The target is 6-carboxy-5,6,7,8-tetrahydropterin synthase from the Parcubacteria group, or possibly one domain of it: MKAVYLTKRFHFESAHRMLNTNFSEAENDEYFGKCQNVHGHNYVLEVTVAGIIDPEKGYFVNLHDLLSDIQNKVIDKIDHQYLNDILPGCKNKPVTIEVVSRWIWNNLNKELPQYNFYKLRLWETPDNSVEIYK

The starting binder is a 120-residue nanobody: QVQLQESGGGSVQAGGSLRLSCVASGSTSGINAMDWYRQAPGKQRELVAGINNKGNIIYGDFVKGRFTISRDNAKNTVYLQMDSLKPEDTAVYYCAARVEVEAYQYERYWGHGTQVTVSS

Modelled complex:
């Protein structure tokens, strides 16, 4: 049986900073520049689930349930939030697109183990993204 | 479709206050977040403040307690109270709305902006 892949796009807006309190002021200026100050982004997240179509229903996942579950159990935790306070262990560390992506991936799999998450892709701007694969 | 109209901009001396308003019209029932952005000449657009339909609020670092976002759902209006204004706050201020146009499908709409000028 061949797997089918369903990708859905989500949007959220969050604030973050890239500052490490273990670095000197000069080191933070060198490494992060203005990104060490709190700033916000319009994030675009694509989540891909995989499955085998149920021949009786003609689909492998209830789309409404999938979207509702991802929104309510993952996205709503970070939407309009200061990410450095939300993500574990990140209060005093830089929150990069890679860190945010890893948290989302881990949270998806932890909170929604009933789904077969295959991939995610997160854009912080239209020009840069991170992907995570199963 | 959603249309956004900003108002309340203008010129003020440093230390002064302004209150911006953004009124949403059209198909407004799907709005689930409203945000303020600003852009000074030659600079990138940056988040000033945002509020979502659960009441979560974010601010940019440069706000430092000087600005307050609030919302009147009955009027489909979001406000930005701007106190202790500085010359570096001079910019065009844009309203943005995130709108659920279909179940869990979102679009972003922008206003045309309102100018804020803070003189020394």
């Amino acid at each position: 049986m061949k797997a089918v892949y369903l990708t859905k796009r989500f949007h959220f807006e969050s604030a973050h900073r890239m500052l490490n309190t273990n670095f000197s002021e000069a080191e933070n200026d060198e490494y992060f520049g203005k990104c060490q100050n709190v700033h916000g982004h319009n994030y675009v997240l694509e989540v891909t689930v995989a499955g085998i179509i149920d021949p009786e229903k003609g689909y492998f996942v209830n789309l409404h349930d999938l979207l509702s579950d991802i929104q309510n159990k993952v996205i709503d935790k970070i939407d309009h939030q200061y990410l450095n306070d939300i993500l574990p262990g990140c209060k005093n560390k830089p929150v990069t697109i890679e860190v945010v992506s890893r948290w989302i991936w881990n949270n998806l799999n932890k909170e929604l183990p009933q789904y077969n998450f295959y991939k995610l892709r997160l854009w912080e701007t239209p020009d840069n993204s991170v992907e995570i694969y199963k | 479709q959603v249309q956004l109209q900003e108002s309340g901009g203008g010129s003020v001396q440093a230390g002064g206050s302004l209150r911006l308003s953004c009124v949403a019209s059209g198909s407004t029932s799907g709005i689930n977040a409203m945000d303020w952005y600003r852009q000074a000449p030659g600079k990138q657009r940056e988040l000033v403040a945002g509020i979502n339909n659960k009441g979560n609020i974010i601010y940019g670092d440069f706000v430092k307690g000087r600005f307050t976002i609030s919302r009147d759902n009955a009027k489909n209006t979001v406000y930005l109270q701007m106190d202790s204004l500085k010359p570096e706050d001079t910019a065009v201020y844009y309203c943005a709305a995130r709108v659920e146009v279909e179940a869990y499908q979102y679009e972003r709409y922008w206003g045309h902006g309102t100018q804020v000028t803070v003189s020394s």

The site mixes acidic side chains with histidine rings. The nanobody's CDR2 loop gathers around target His80 and reaches target Asp76 and Asp79. CDR3 meets target Glu13 and a helix carrying target Leu67, while the framework rests against target Asn37, Val38, Gly40 and Asn42.

Every structure and binding effect here is computed, not measured. Numbering runs sequentially along each chain rather than by an antibody scheme, and residues belong to the binder unless marked as the target's.

## Variant 1: R98W/Y104D

Should we expect R98W/Y104D to leave binding intact, or change it?

Prediction: Change it, for the worse.

In CDR3, Arg98 forms salt bridges with target Glu13 and Asp79, while Tyr104 lies against target Leu67, Ser68 and Gln71. The variant has no reliable pose. Removing a positive charge and adding a negative one plausibly suits this acidic site poorly. The start remains the working design.

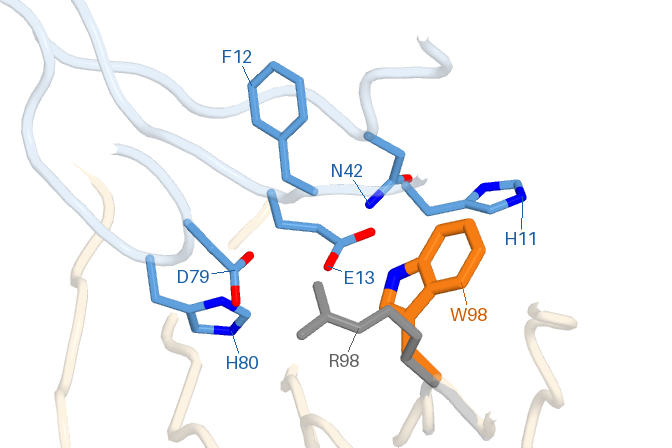
R98W overlaid on the earlier pose near target Glu13 and Asp79, with the old side chain gray, the new one orange and target residues blue. Throughout, dashed lines are the polar contacts of just the one model drawn; only those that persist from model to model count as bonds in the text.

## Variant 2: Y106H/R108H

What does Y106H/R108H mean for target engagement?

Prediction: Probably stronger engagement.

Tyr106 hydrogen-bonds to target Gln71, and Arg108 forms a salt bridge with target Glu13. Both new CDR3 histidines settle against target H​is11, and His108 holds target Glu13 through a hydrogen bond. The ring packing may outweigh the lost interactions. Both mutations join the working design.

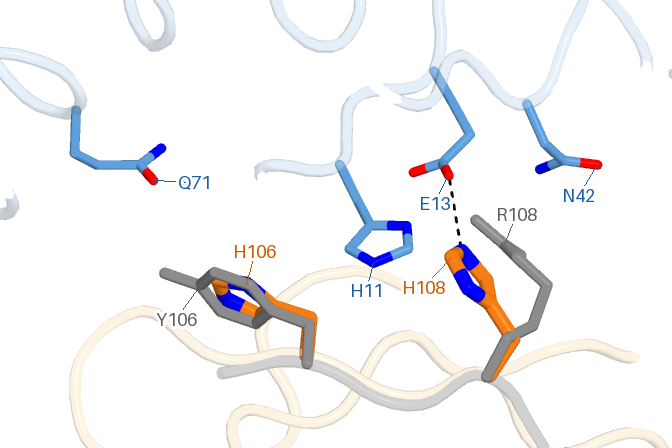
Y106H/R108H with target His11, Glu13 and Gln71.

## Variant 3: I51R

Is binding increased, decreased or unchanged by I51R?

Prediction: Increased.

This CDR2 position only grazes target His80, whether as isoleucine or arginine, so the contacts do not explain the gain. Extra positive charge near an acidic surface is one possibility. I51R is carried forward.

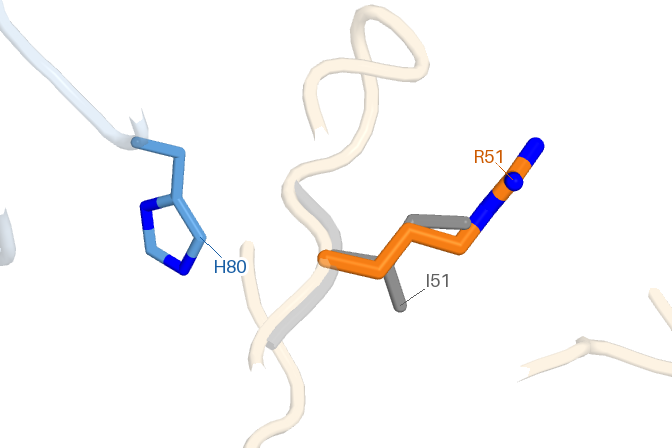
I51R with target His80.

## Variant 4: R51F/N52Y

Does R51F/N52Y outperform the working design at binding?

Prediction: No, it underperforms by a wide margin.

Asn52 in CDR2 hydrogen-bonds to target Asp79 and rests on target His80. The variant cannot be placed with confidence. Tyrosine may be too bulky for that spot, although the helpful Arg51 is lost too. Neither mutation is kept.

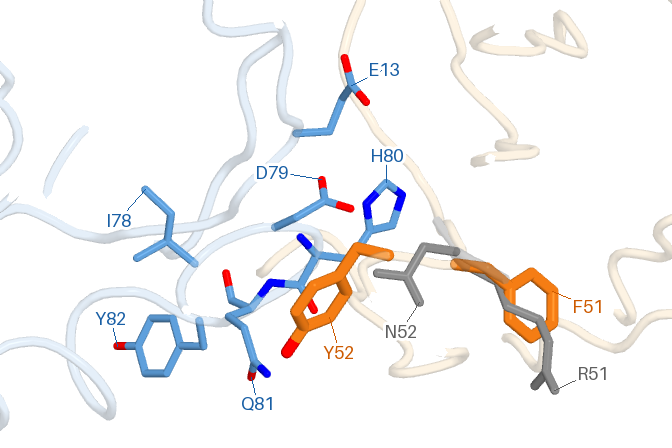
R51F/N52Y overlaid on the earlier pose near target Asp79 and His80.

## Variant 5: A33F/I58V

What verdict describes the binding consequence of A33F/I58V?

Prediction: Decline, and a steep one.

Ala33 in CDR1 only brushes target His80, whereas Ile58 in CDR2 nestles among target Ser14, Ala15, His80 and Gln81. No convincing complex emerges for the variant. Phenylalanine could crowd the interface, or the shorter valine could leave a gap. The pair is dropped.

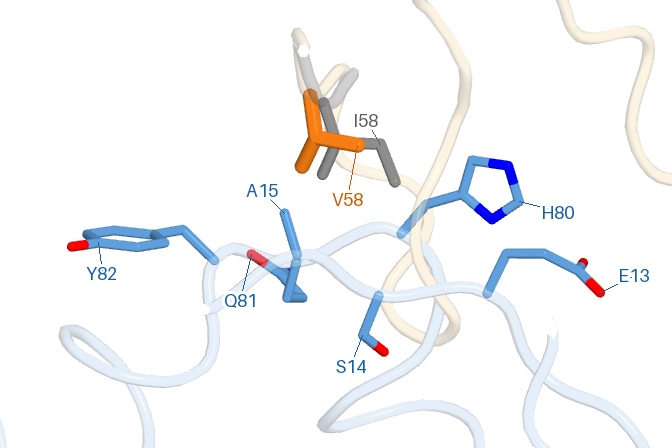
I58V overlaid on the earlier pose near target Ser14, Ala15 and His80.

## Variant 6: T28V

Does T28V make the binder stick better?

Prediction: No, binding stays roughly where it is.

Valine swaps threonine's hydroxyl for a methyl group. Neither residue makes lasting contact with the target from this CDR1 position, which probably explains the indifference. Thr28 stays.

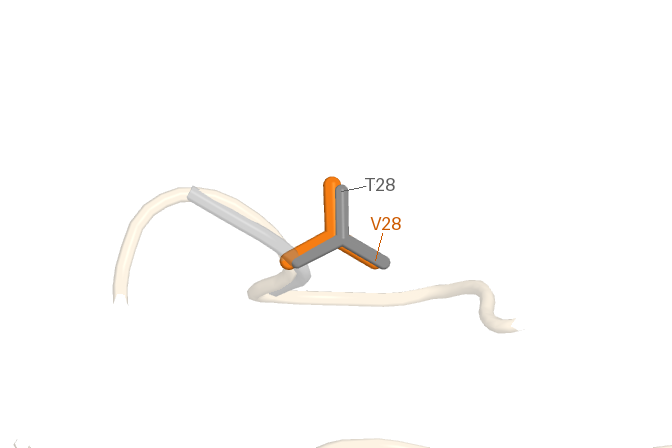
T28V, with no target residue close enough to draw.

## Variant 7: N32K/H108L

Should we expect N32K/H108L to preserve binding, or change it?

Prediction: Change it, for the better.

Position 32 in CDR1 has no steady partner before or after. Leu108 gives up histidine's contacts with target His11 and Glu13 and merely skims target Asn42.

Elsewhere, Asp35 gains packing on target His80, and Tyr104 gains a backbone hydrogen bond to target Lys8. Arg98 now leans on target His11 but loses its salt bridge to target Asp79. This resettling may explain the gain, as may lysine's charge, so neither mutation can take sole credit. Both enter the working design.

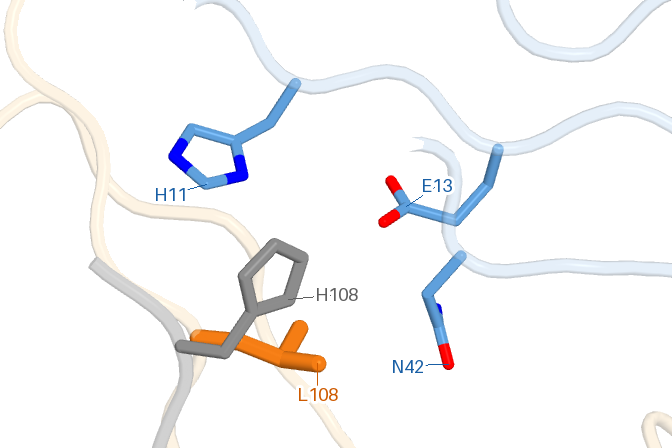
H108L with target His11, Glu13 and Asn42.

## Variant 8: N52T/I58Q

What follows for target engagement from N52T/I58Q?

Prediction: Probably much weaker engagement.

The variant finds no dependable pose. Threonine may not reach target Asp79 as Asn52 does, and glutamine puts a polar amide where Ile58 packs against target Ala15 and its neighbors. Either could be responsible, and neither is kept.

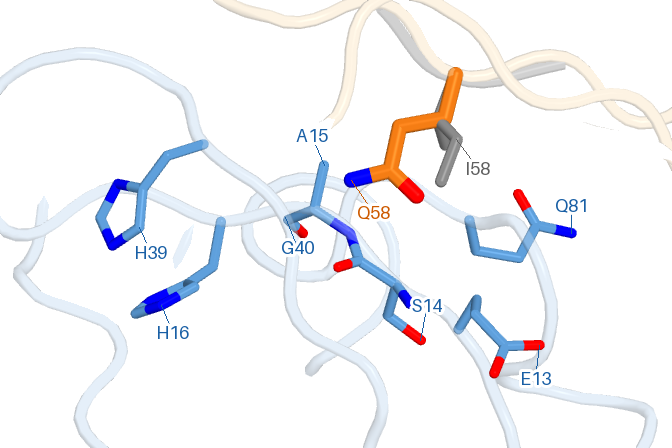
I58Q overlaid on the earlier pose near target Ser14, Ala15 and Gln81.

## Variant 9: N52I

Does N52I leave binding increased, decreased or unchanged?

Prediction: Decreased, sharply.

Here position 52 changes alone, and that is enough to make the pose uncertain. Isoleucine is close to asparagine in size, but its branched, nonpolar side chain cannot hydrogen-bond to target Asp79. The amide's shape and polarity both seem to matter, and Asn52 stays.

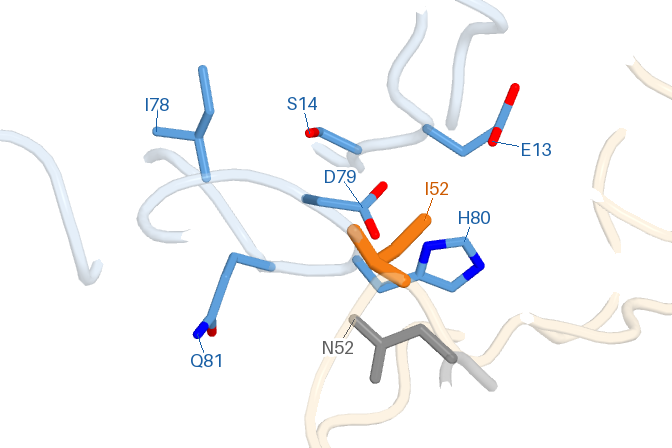
N52I overlaid on the earlier pose near target Asp79 and His80.

## Variant 10: K54P/Y59W

Does K54P/Y59W bind better than the working design?

Prediction: No, it falls far short.

In CDR2, Lys54 forms a salt bridge with target Asp76, while Tyr59 makes only glancing contact with target Val38. The variant has no trustworthy placement. Proline removes the charge and may distort the loop, and tryptophan may be hard to accommodate. Both are discarded.

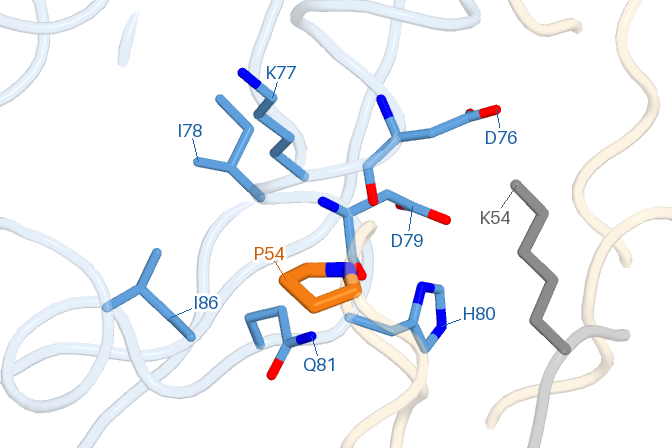
K54P overlaid on the earlier pose near target Asp76 and Asp79.

## Variant 11: I58N/R98G

What is the effect of I58N/R98G on binding?

Prediction: Decline, and a large one.

Asparagine replaces Ile58's hydrophobic surface with a polar one. Glycine has no side chain to stand in for Arg98 against target His11 and Glu13. No clear pose remains, perhaps because CDR2 and CDR3 lose their grip together. The working design stands.

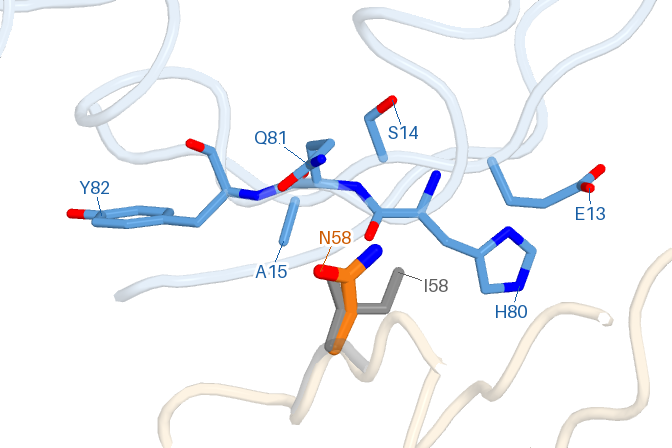
I58N overlaid on the earlier pose near target Ser14, Ala15 and His80.

## Variant 12: R98Y/Y104W

Would R98Y/Y104W help the nanobody stick to its target?

Prediction: No, it makes binding much worse.

Tyrosine cannot reproduce Arg98's salt bridge with target Glu13. Tryptophan may also fit poorly where Tyr104 now lies against target His64 and Leu67. With the variant's pose unresolved and two changes at once, the cause stays open. Neither is adopted.

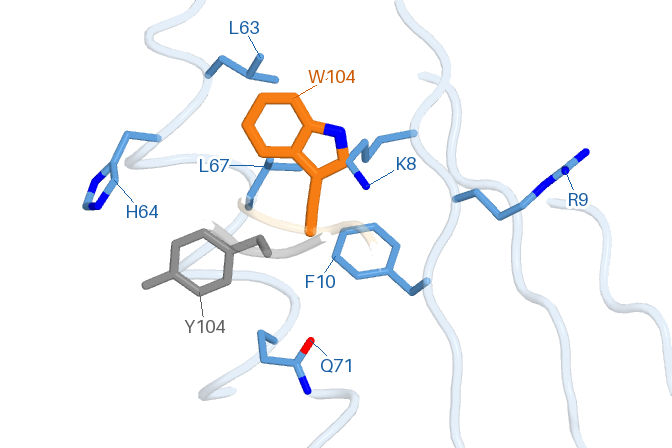
Y104W overlaid on the earlier pose near target Lys8, His64 and Leu67.

## Variant 13: N56T

Should N56T leave binding intact, or change it?

Prediction: Change it, greatly for the worse.

Asn56 in CDR2 hydrogen-bonds to the backbone of target Asp79 and sits against target His80. With threonine, no credible complex appears. Although polar, it is shorter and branches near the backbone, so it probably cannot match that geometry. Asn56 is retained.

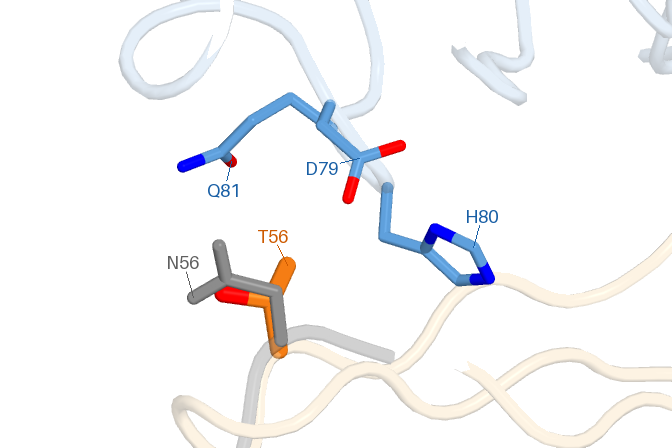
N56T overlaid on the earlier pose near target Asp79, His80 and Gln81.

## Variant 14: N52Y/R98G

How does target engagement respond to N52Y/R98G?

Prediction: It probably becomes far weaker.

The pair removes the side chains that link Asn52 to target Asp79 and Arg98 to target Glu13, and the nanobody has no assured position. Leaving those acids without their partners is a likely cause. The variant is set aside.

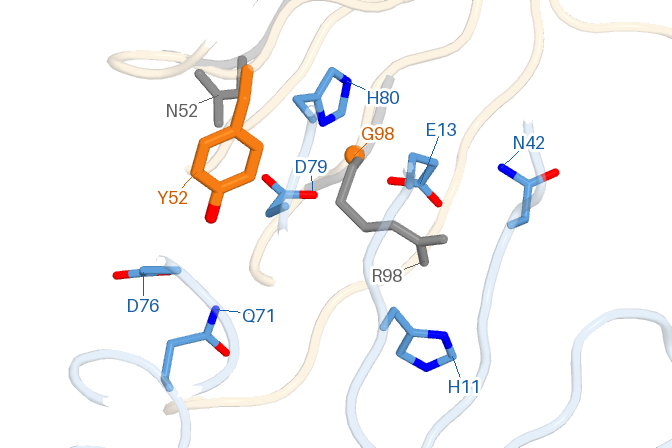
N52Y/R98G overlaid on the earlier pose near target His11, Glu13 and Asp79.

## Variant 15: K54N/I57V

With K54N/I57V, is binding increased, decreased or unchanged?

Prediction: Essentially unchanged.

Asn54 loses lysine's packing and salt bridge with target Asp76. Position 57 hardly meets target His80 either way, and Leu108 gains packing on target Asn42. The bridge therefore looks dispensable, suggesting that K54P/Y59W suffers from more than lost charge. The working design keeps Lys54 and Ile57.

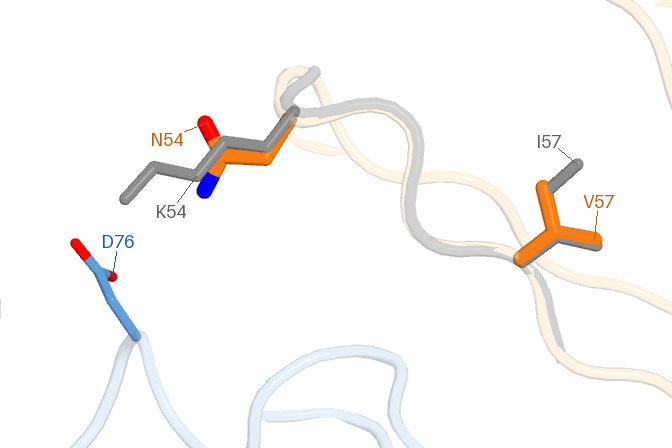
K54N/I57V with target Asp76.

## Variant 16: N52Y/Y59H

Does N52Y/Y59H outdo the working design at binding?

Prediction: No, it underperforms badly.

The variant yields no reliable arrangement. Since Tyr59 only brushes target Val38, losing Asn52's fit against target Asp79 and His80 is the likelier cause, though His59 is not tested alone. Neither mutation is carried forward.

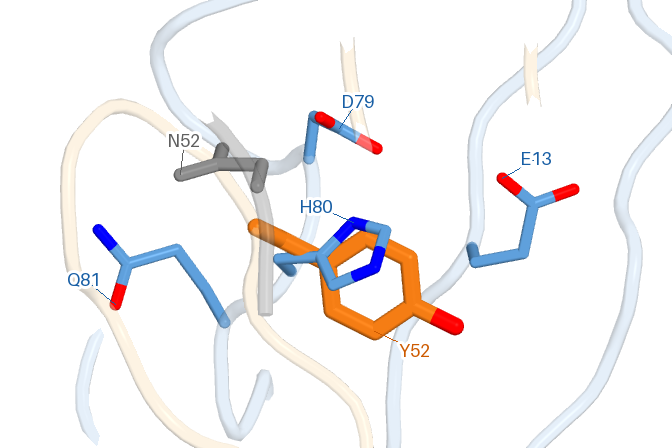
N52Y overlaid on the earlier pose near target Asp79 and His80.

## Variant 17: I58K/Y104W

Which word sums up the binding consequence of I58K/Y104W?

Prediction: Decline, and a severe one.

Lysine brings a charge into Ile58's snug spot by target Ala15 and His80, while tryptophan enlarges the ring facing target His64 and Leu67. The pose is uncertain, and either change could be to blame. Both are left out.

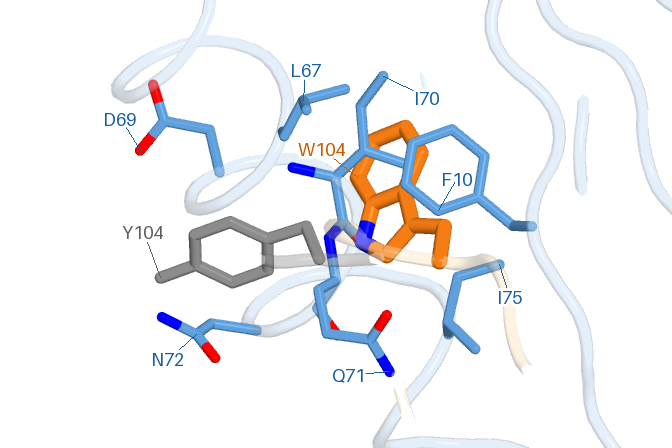
Y104W overlaid on the earlier pose near target Phe10, Leu67 and Gln71.

## What this target wants

The best design carries N32K/I51R/Y106H/R108L. It has a confidently modelled interface and is predicted to bind far better than the start.

Its sequence is: QVQLQESGGGSVQAGGSLRLSCVASGSTSGIKAMDWYRQAPGKQRELVAGRNNKGNIIYGDFVKGRFTISRDNAKNTVYLQMDSLKPEDTAVYYCAARVEVEAYQHELYWGHGTQVTVSS

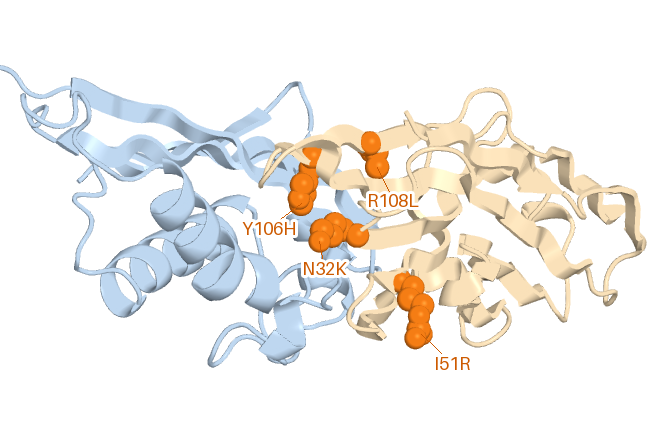
The final complex, with the target pale blue, the binder pale orange and side chains that differ from the start as orange spheres.

The predictions favor a precise CDR2 fit around target Asp79 and His80. Asparagines at 52 and 56 have the clearest support, since a single substitution at either is very costly. They also favor hydrophobic Ile58, positive Arg98 facing target Glu13, and aromatic Tyr104 against the helix, though that evidence comes only from paired mutations. Asp35 and the framework contacts from Tyr37, Leu47 and Asp61 persist but are untested.

The predicted gains lie around this core: arginine at 51 and, within pairs, histidine at 106 against target His11, lysine at 32 and leucine at 108. Salt bridges from positions 54 and 108 appear optional. The changes to avoid, by these predictions, are bulky or branched replacements for the CDR2 asparagines, polar or charged residues at 58, and loss of the arginine at 98.